The target is a PemK/MazF family toxin from a type II toxin-antitoxin system of Phascolarctobacterium, and the binder is an antibody Fv.

Target sequence: MVIKKWQIYTLNLNPVIGSEQSGTRPAIVVSSNSVNHLHQVTILPITSVKTVNPTIYPNEVYLPKEASHLSKDSIVLAHQIRTIDKRRLMTFVGTLTDEKLTAQITEAIAYQLGE

Starting Fv: VH: QVQLTESGPGLVAPSQSLSITCTVSGFPLIFYSMHWVRQPPGKGLEWLVVIKNSGRKIYNSALKSRLSISKDNSKSQVFLKMNSLQTDDTAMYYCARHRGTGYWGQGTTLTVSS VL: DIELTQSPATLSVTPGDSVSLSCRASQSVKFFLHWYQQKSHESPRLLIKYTDDLLSGIPSRFSGSGSGTDFTLSINSVETEDFGMYFCQQSKNSSLTFGGGTKLEIK

Predicted starting complex, target first:
């Protein structure tokens, strides 16, 4: 299976500890395609929007359902960045192609890492 | 809820130094980048400096030799110092949260005059 | 530094007119272009982020468009509360810059 940057998959994040994002949920691949052919990829988990006016922190990105191919508007969680074995990936959902959103996700990762 | 408040000396003589403070509330300063921007009377906006959430500092290159920024996360304060003031440093000084943000202080006026 | 050139410097209109304000960048800023309004004696107010994302609470008569080096703020049917200064600002680089501003004034 060829995994590409900006692809969205469902995956199982368990096991986890503490406040780590858990469970089966969508995630977006953010690792470079130059390394995505190896055994591991780096992802950001995605969670659904739960309130009408969610607070979006600088290490998060609002992700409209129209852009993500998900059933709900969502939030990308750069503070839950994780490198995982490809065997955790389950169903391909779609690819994020909106360059404004991918740039915002890159900014959120940079924020999380202090860049 | 989110508030930014600048405070400074108001009037300073040429060749002296400016020290101004931005006090913030309604958010934890440690998680946000903070900017200083000035506006001379009747003129446009000039970006001065950012201190990032990481503590990394990036200065306007034309002013870098005269500027310093610091912060105290526990006091929710950001500090700007500018040395060697001249009359053309007369301006309103604003602090602002995060790039492309809707959160600005009310500003504090600095007049540089003998 | 990325220079932003706003035109016109002053735009005189009657309430009800529709207007467009231009911002041109010296090099591509992609979509990292933001618009601010500043009324007399007030701090700047962010209207639009990332070229065309209207902030919550900003009237729908405001819209943004463009990409790369050429950007436009449009106001459909100007109201009396809209008069003031408008600034564009780029965040493509960590060293931010502002345009010189366009004054929107009553004819």

The site combines a helical face of the target (Glu99, Lys100, Ala103, Gln104, Glu107 and Tyr111) with the loop from Ile56 to Pro58 and the terminal Gly114 and Glu115. Numbering is sequential along each chain. Binder residues are marked VH or VL, and unmarked residues are the target's. Every structure and binding outcome here comes from computation, not experiment.

The starting Fv is the current lead for round 1, which combines VH Tyr32→Gly, VH Lys52→Phe, VH Asn53→Ser and VL Phe32→Tyr. The old VH residues contact Pro58, Glu115 and Tyr111, and VL Phe32 lies against Ala103 and Glu107. There is reason to expect much weaker binding. The variant cannot be placed reliably on the target, perhaps because several neighbouring VH contacts are disturbed together.

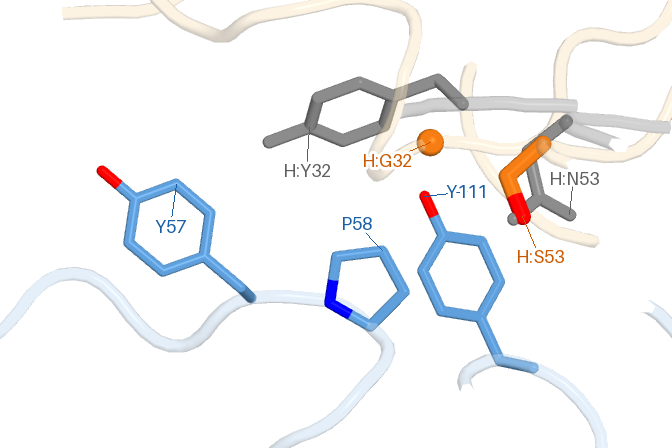
VH Tyr32→Gly and VH Asn53→Ser with target Tyr57, Pro58 and Tyr111; old side chains are gray, new ones orange and target residues blue. These views use one predicted model apiece and draw its polar contacts as dashes; the text follows the consensus of the predictions, so the two can differ.

Round 2 makes VH Phe31→Leu and VL Phe31→Gln. The VH residue forms a backbone hydrogen bond to Tyr111, while the VL ring covers Glu99, Lys100 and Ala103. The model indicates severely impaired binding, with no dependable bound structure. A flexible, polar glutamine may be a poor substitute for a flat ring on the helix, although either mutation could be responsible.

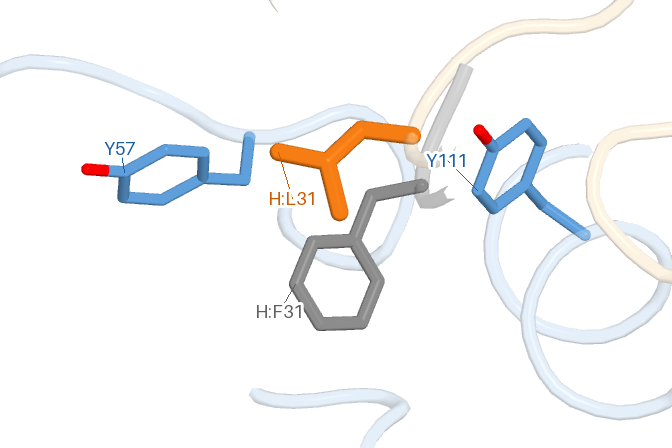
VH Phe31→Leu with target Tyr57 and Tyr111.

Round 3 introduces VH Phe31→His, VH Tyr32→Ser, VL Tyr50→Leu and VL Asp52→Ser. The VH pair engages Tyr111 and Pro58, VL Tyr50 touches Gln104 and hydrogen-bonds to Glu107, and VL Asp52 forms a salt bridge with Lys100. Relative to the current lead, predicted binding deteriorates sharply. The docking becomes uncertain, plausibly because both chains give up an aromatic contact.

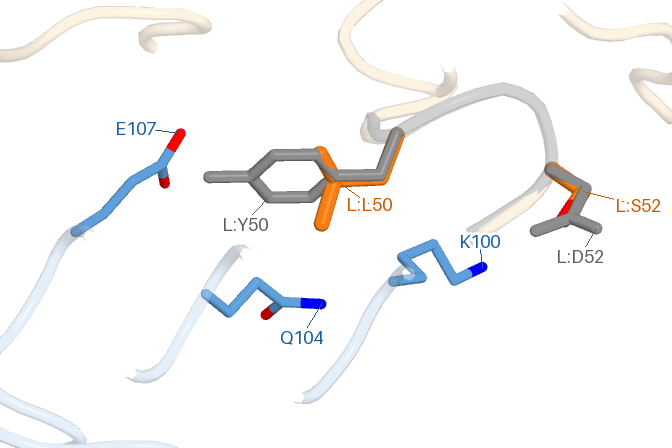
VL Tyr50→Leu and VL Asp52→Ser, overlaid on the earlier pose, with target Lys100, Gln104 and Glu107.

In round 4, VH Tyr32→Asp replaces the ring against Pro58, and VH Lys52→Asn replaces a hydrogen-bond donor to the Glu115 backbone. After these mutations, the computed affinity is far lower, and no clear binding mode emerges. Aspartate is costly to bury against proline, and asparagine has less reach than lysine; either could contribute.

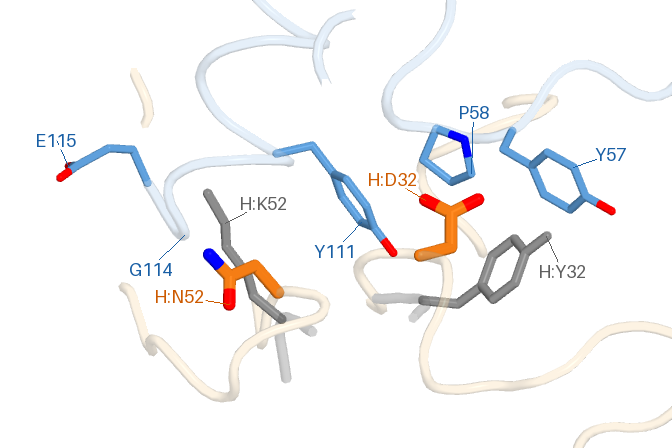
VH Tyr32→Asp and VH Lys52→Asn with target Tyr57, Pro58, Tyr111, Gly114 and Glu115.

Round 5 pairs VH Phe31→Gly with VH Tyr32→Ile, at adjacent positions that make backbone hydrogen bonds to Tyr111, the second also touching Pro58. This is predicted to be a much poorer binder than the current lead. Its position on the target is unresolved. Glycine may loosen the loop, and branched isoleucine, though hydrophobic, offers proline no flat face.

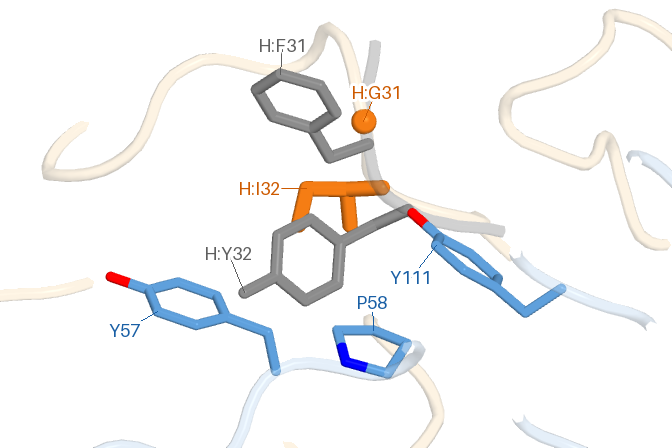
VH Tyr32→Ile and VH Phe31→Gly, overlaid on the earlier pose, with target Tyr57, Pro58 and Tyr111.

Round 6 tests VH Tyr32→Phe, beside Pro58, with VH Asn53→Ser, where asparagine rests on Tyr111 and hydrogen-bonds to its backbone. For this variant, binding is expected to decrease, though less steeply than in earlier rounds. The pose is again unreliable. Keeping a ring may soften the loss, but the effects of the missing hydroxyl and the shorter serine cannot be separated.

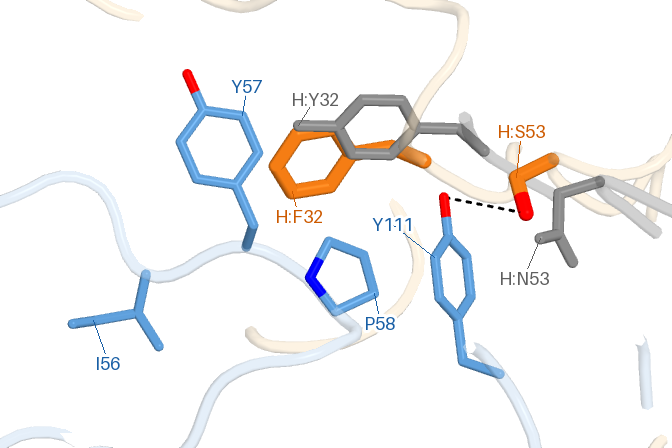
VH Tyr32→Phe and VH Asn53→Ser with target Ile56, Tyr57, Pro58 and Tyr111.

Round 7 brings together VH Phe31→Gly, VH Ser54→Lys and VL Phe31→Ser. The original residues meet Tyr111, Gly114 and the Glu99, Lys100 and Ala103 patch, respectively. The prediction is for much weaker binding, without a settled complex. Serine probably leaves the helical patch uncovered, and lysine may be too long for the approach to Gly114.

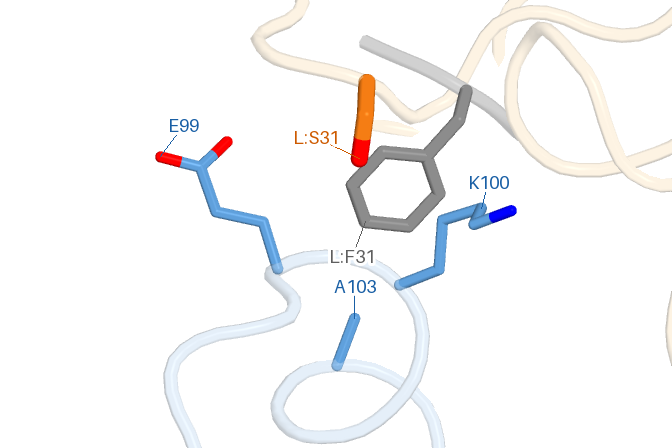
VL Phe31→Ser with target Glu99, Lys100 and Ala103.

Round 8 makes VH Phe31→Met and VH Asn53→His, at positions that both hydrogen-bond with Tyr111. The model indicates improved binding, and the variant becomes the current lead. VH Met31 keeps the backbone hydrogen bond and adds contact with Tyr57, while VH His53 lies against Tyr111 and bonds to its backbone. Flexible methionine probably adapts to the target loop, and histidine combines a ring with a polar donor, so both may help.

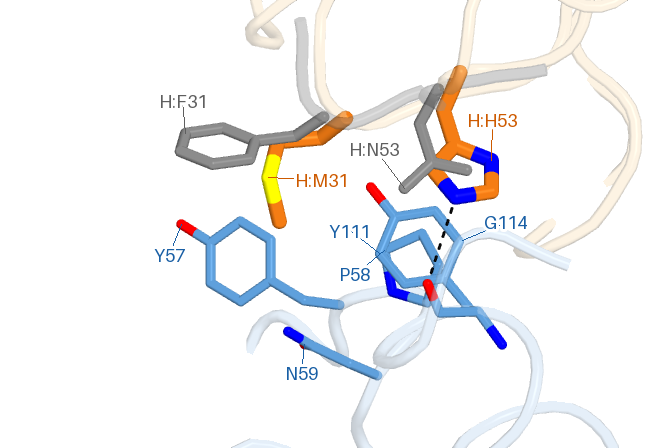
VH Phe31→Met and VH Asn53→His with target Tyr57, Pro58, Asn59, Tyr111 and Gly114.

Round 9 combines VH Ile30→Leu, VH Tyr32→Arg and VL Tyr50→Glu. VH Ile30 has no consistent contact, whereas the tyrosines now rest on Pro58 and Lys100, respectively. Against the current lead, modelled binding deteriorates greatly, and the Fv finds no convincing placement. Charged side chains may replace the ring surfaces poorly, and the new glutamate could be repelled by Glu107.

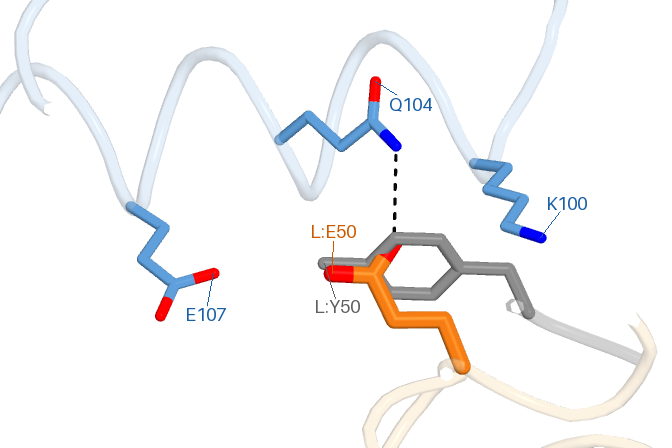
VL Tyr50→Glu with target Lys100, Gln104 and Glu107.

Round 10 introduces VH Ile30→Ala, VH His98→Gly, VH Gly100→Leu and VL Phe32→Tyr. Of the old residues, only VL Phe32 regularly touches the target, at Ala103. With these mutations the predicted affinity is higher, and all four are carried forward. VH Ala30 grazes Tyr111, VL Tyr32 brushes Ala103 and Glu107, and the other two make no lasting contact. Such light contacts do not explain the gain, which may reflect altered loop shape.

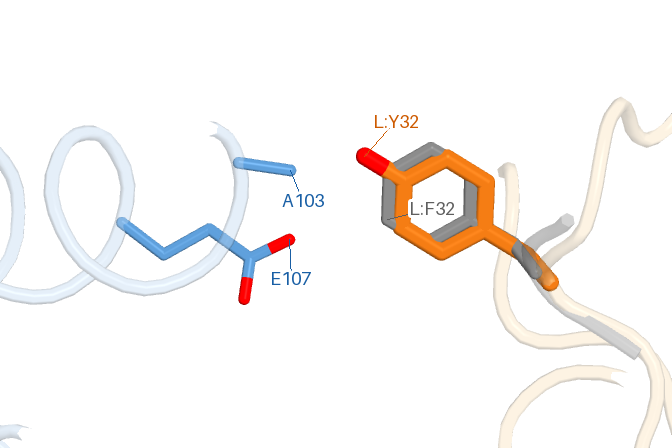
VL Phe32→Tyr with target Ala103 and Glu107.

Round 11 makes VH His53→Phe, at the residue bonded to the Tyr111 backbone, and VL Phe31→Tyr, over Glu99, Lys100 and Ala103. The variant is predicted to bind far more poorly than the current lead. No trustworthy pose remains, even though both positions stay aromatic. Phenylalanine lacks histidine's side-chain donor, and the added tyrosine hydroxyl may not fit against the helix.

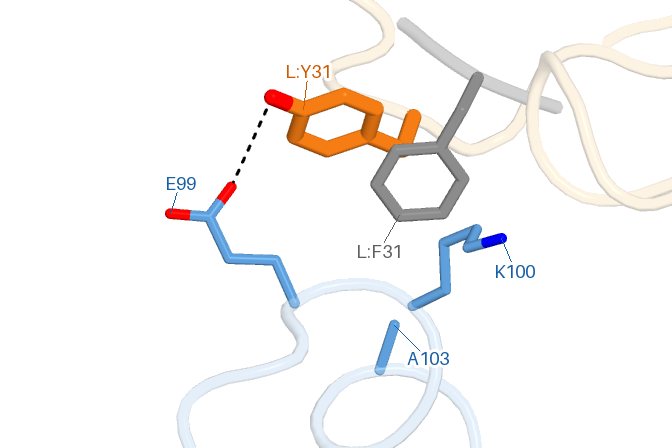
VL Phe31→Tyr with target Glu99, Lys100 and Ala103.

Round 12 pairs VH Ser54→Thr, where serine now only skims Gly114, with VL Asp52→Ser, where aspartate forms a salt bridge with Lys100. Binding is expected to increase, making this variant the current lead. VH Thr54 sits more fully against Gly114, probably helped by its extra methyl group. VL Ser52 hydrogen-bonds to Lys100, and VL Lys30 gains a salt bridge with Glu99. Since VL Asp53 still pairs with Lys100, a second acid may be unnecessary.

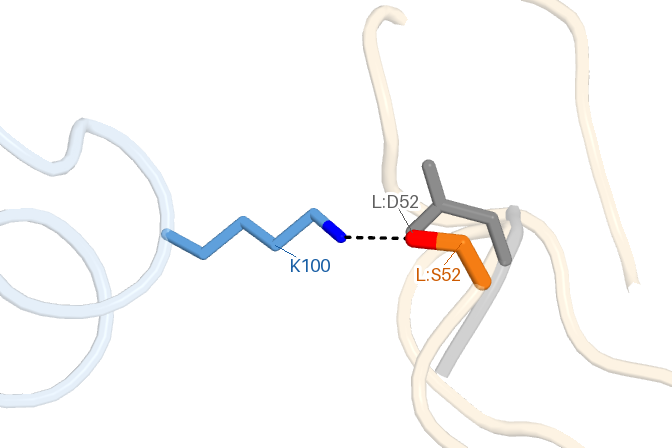
VL Asp52→Ser with target Lys100.

Round 13 tests VH Tyr32→Asn, VH Thr54→His, VL Ser52→Arg and VL Asp53→His. The VH residues contact Pro58 and Gly114, and both VL residues hold Lys100. There are grounds to expect far weaker binding. The bound arrangement is uncertain. Removing the acid and putting arginine beside Lys100 probably turns attraction into repulsion, and the VH mutations may add to the loss.

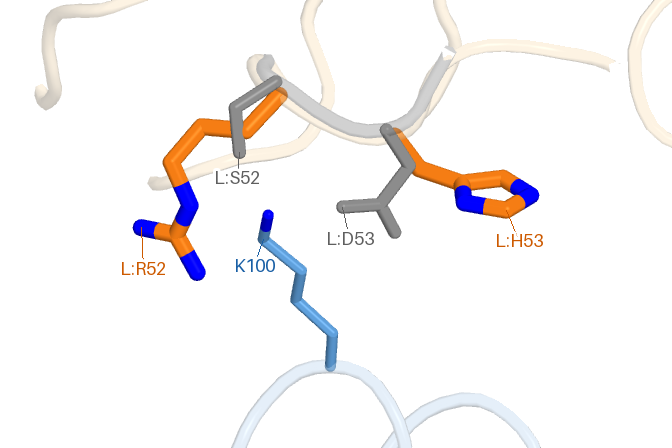
VL Asp53→His and VL Ser52→Arg, overlaid on the earlier pose, with target Lys100.

Round 14 makes VH Met34→Ile, VH Arg99→Ile and VL Tyr32→Leu. VH Met34 has no regular contact, VH Arg99 now only brushes Glu107, and VL Tyr32 lightly meets Ala103 and Glu107. The model reports strongly impaired binding. None of the new residues engages the target consistently, and the salt bridge from VL Lys30 to Glu99 disappears. The loss seems large for these contacts, suggesting that the replaced residues also support the loops.

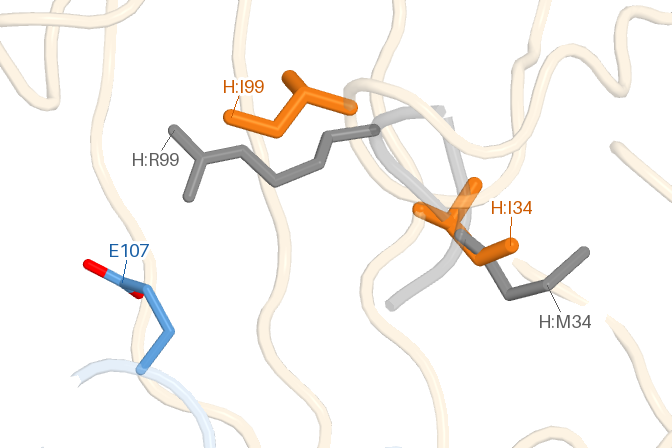
VH Arg99→Ile and VH Met34→Ile with target Glu107.

Round 15 combines VL Phe31→Asp, on the Glu99, Lys100 and Ala103 patch, with VL Ser56→Thr, at a position without stable contact. Compared with the current lead, computed binding falls steeply, leaving no credible pose. Because the second mutation is conservative, the first is the likelier cause: it removes the ring and places a negative charge near Glu99.

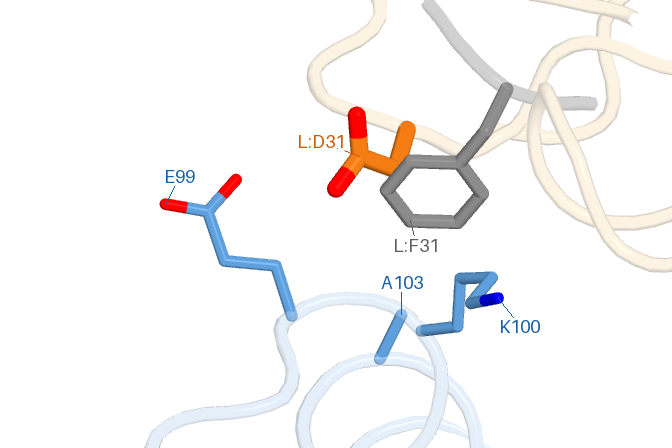
VL Phe31→Asp with target Glu99, Lys100 and Ala103.

Round 16 introduces VH Tyr32→Trp, VL Lys30→Arg, VL Phe31→Leu and VL Asp53→Pro. The old residues supply, in order, the Pro58 contact, the Glu99 salt bridge, the cover over the helical patch and the Lys100 salt bridge. Afterwards, the modelled affinity is much lower. VH Trp32 still meets Pro58, but both salt bridges vanish and VL Leu31 misses Ala103. VL Tyr50 trades its backbone hydrogen bond with Lys100 for a bond to Glu107, and VL Tyr32 settles against Ala103. These gains apparently cannot offset the weakened hold on Glu99 and Lys100.

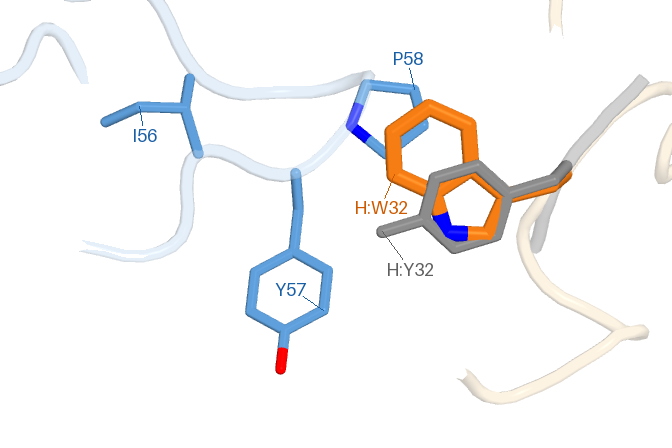
VH Tyr32→Trp with target Ile56, Tyr57 and Pro58.

Round 17 makes VH Ala30→Ser, VH Ser33→Lys, VH Arg99→Leu and VH Gly102→Asp. VH Ala30 and VH Arg99 lightly touch Tyr111 and Glu107, respectively, and the others have no persistent contact. The variant is predicted to be about on par with the current lead, which is retained. None of the new residues holds the target. VH Arg99 thus seems dispensable in this setting, so its removal alone is unlikely to explain round 14.

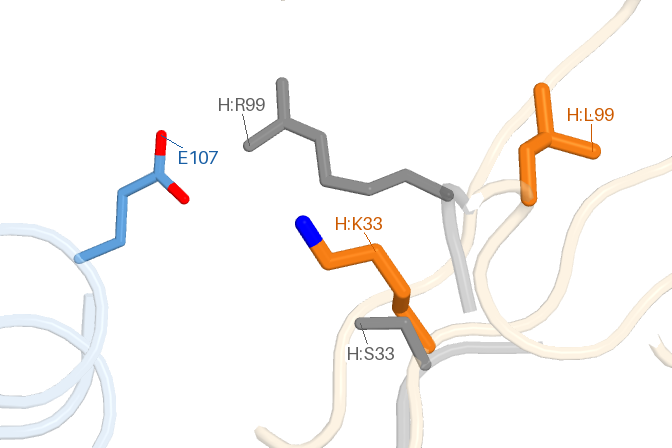
VH Arg99→Leu and VH Ser33→Lys with target Glu107.

Round 18 combines VH Ser33→Arg, VL Thr51→Ala and VL Ser91→Asn, all at positions without steady contact. For this variant, binding is expected to increase over the current lead, and the mutations are kept. The new residues make no steady contact either, although VH Arg99 now forms a salt bridge with Glu107. Any benefit is presumably indirect and cannot be assigned to one mutation.

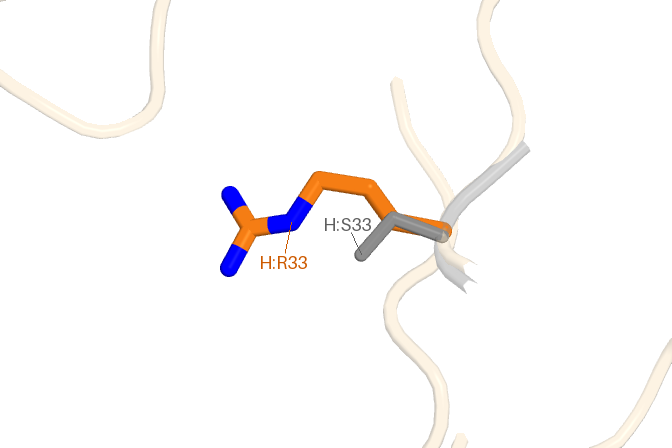
VH Ser33→Arg, with no target residue close enough to be drawn.

The round 18 variant is the best overall, carrying the mutations of rounds 8, 10, 12 and 18. Its interface is modelled with confidence, and it is predicted to bind far better than the starting Fv.

Final Fv: VH: QVQLTESGPGLVAPSQSLSITCTVSGFPLAMYRMHWVRQPPGKGLEWLVVIKHTGRKIYNSALKSRLSISKDNSKSQVFLKMNSLQTDDTAMYYCARGRLTGYWGQGTTLTVSS VL: DIELTQSPATLSVTPGDSVSLSCRASQSVKFYLHWYQQKSHESPRLLIKYASDLLSGIPSRFSGSGSGTDFTLSINSVETEDFGMYFCQQNKNSSLTFGGGTKLEIK

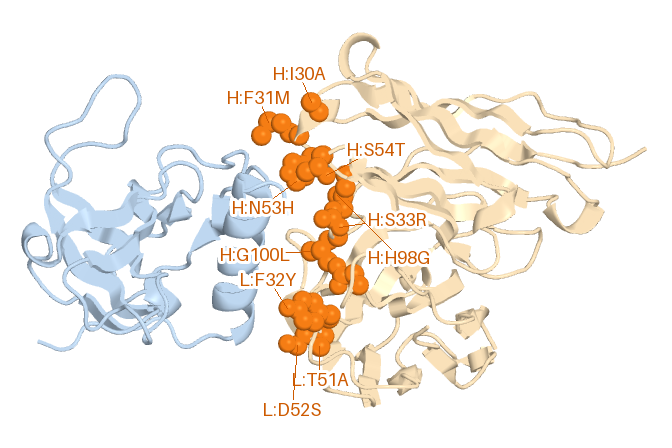
The final complex, with the target pale blue, the binder pale orange and side chains that differ from the start as orange spheres.

On the target's helix, the predictions favor phenylalanine at VL 31, covering Glu99, Lys100 and Ala103, and tyrosine at VL 50, against Lys100 and Gln104. Complementary polar groups surround these rings: VL Lys30 for Glu99, and VL Asp53 with a small, neutral VL Ser52 for Lys100. VH Arg99 can pair with Glu107 but appears less essential.

Across the rest of the site, the predictions favor tyrosine at VH 32 against Pro58, a flexible methionine at VH 31 reaching Tyr57, a hydrogen-bonding histidine at VH 53 against Tyr111, and a compact threonine at VH 54 beside Gly114. They disfavor positive charge facing Lys100, negative charge facing Glu99, and replacement of VH Tyr32, VL Phe31 or VL Tyr50, even by another ring where that was tried. Because every round changes several residues, these preferences are inferences from combinations.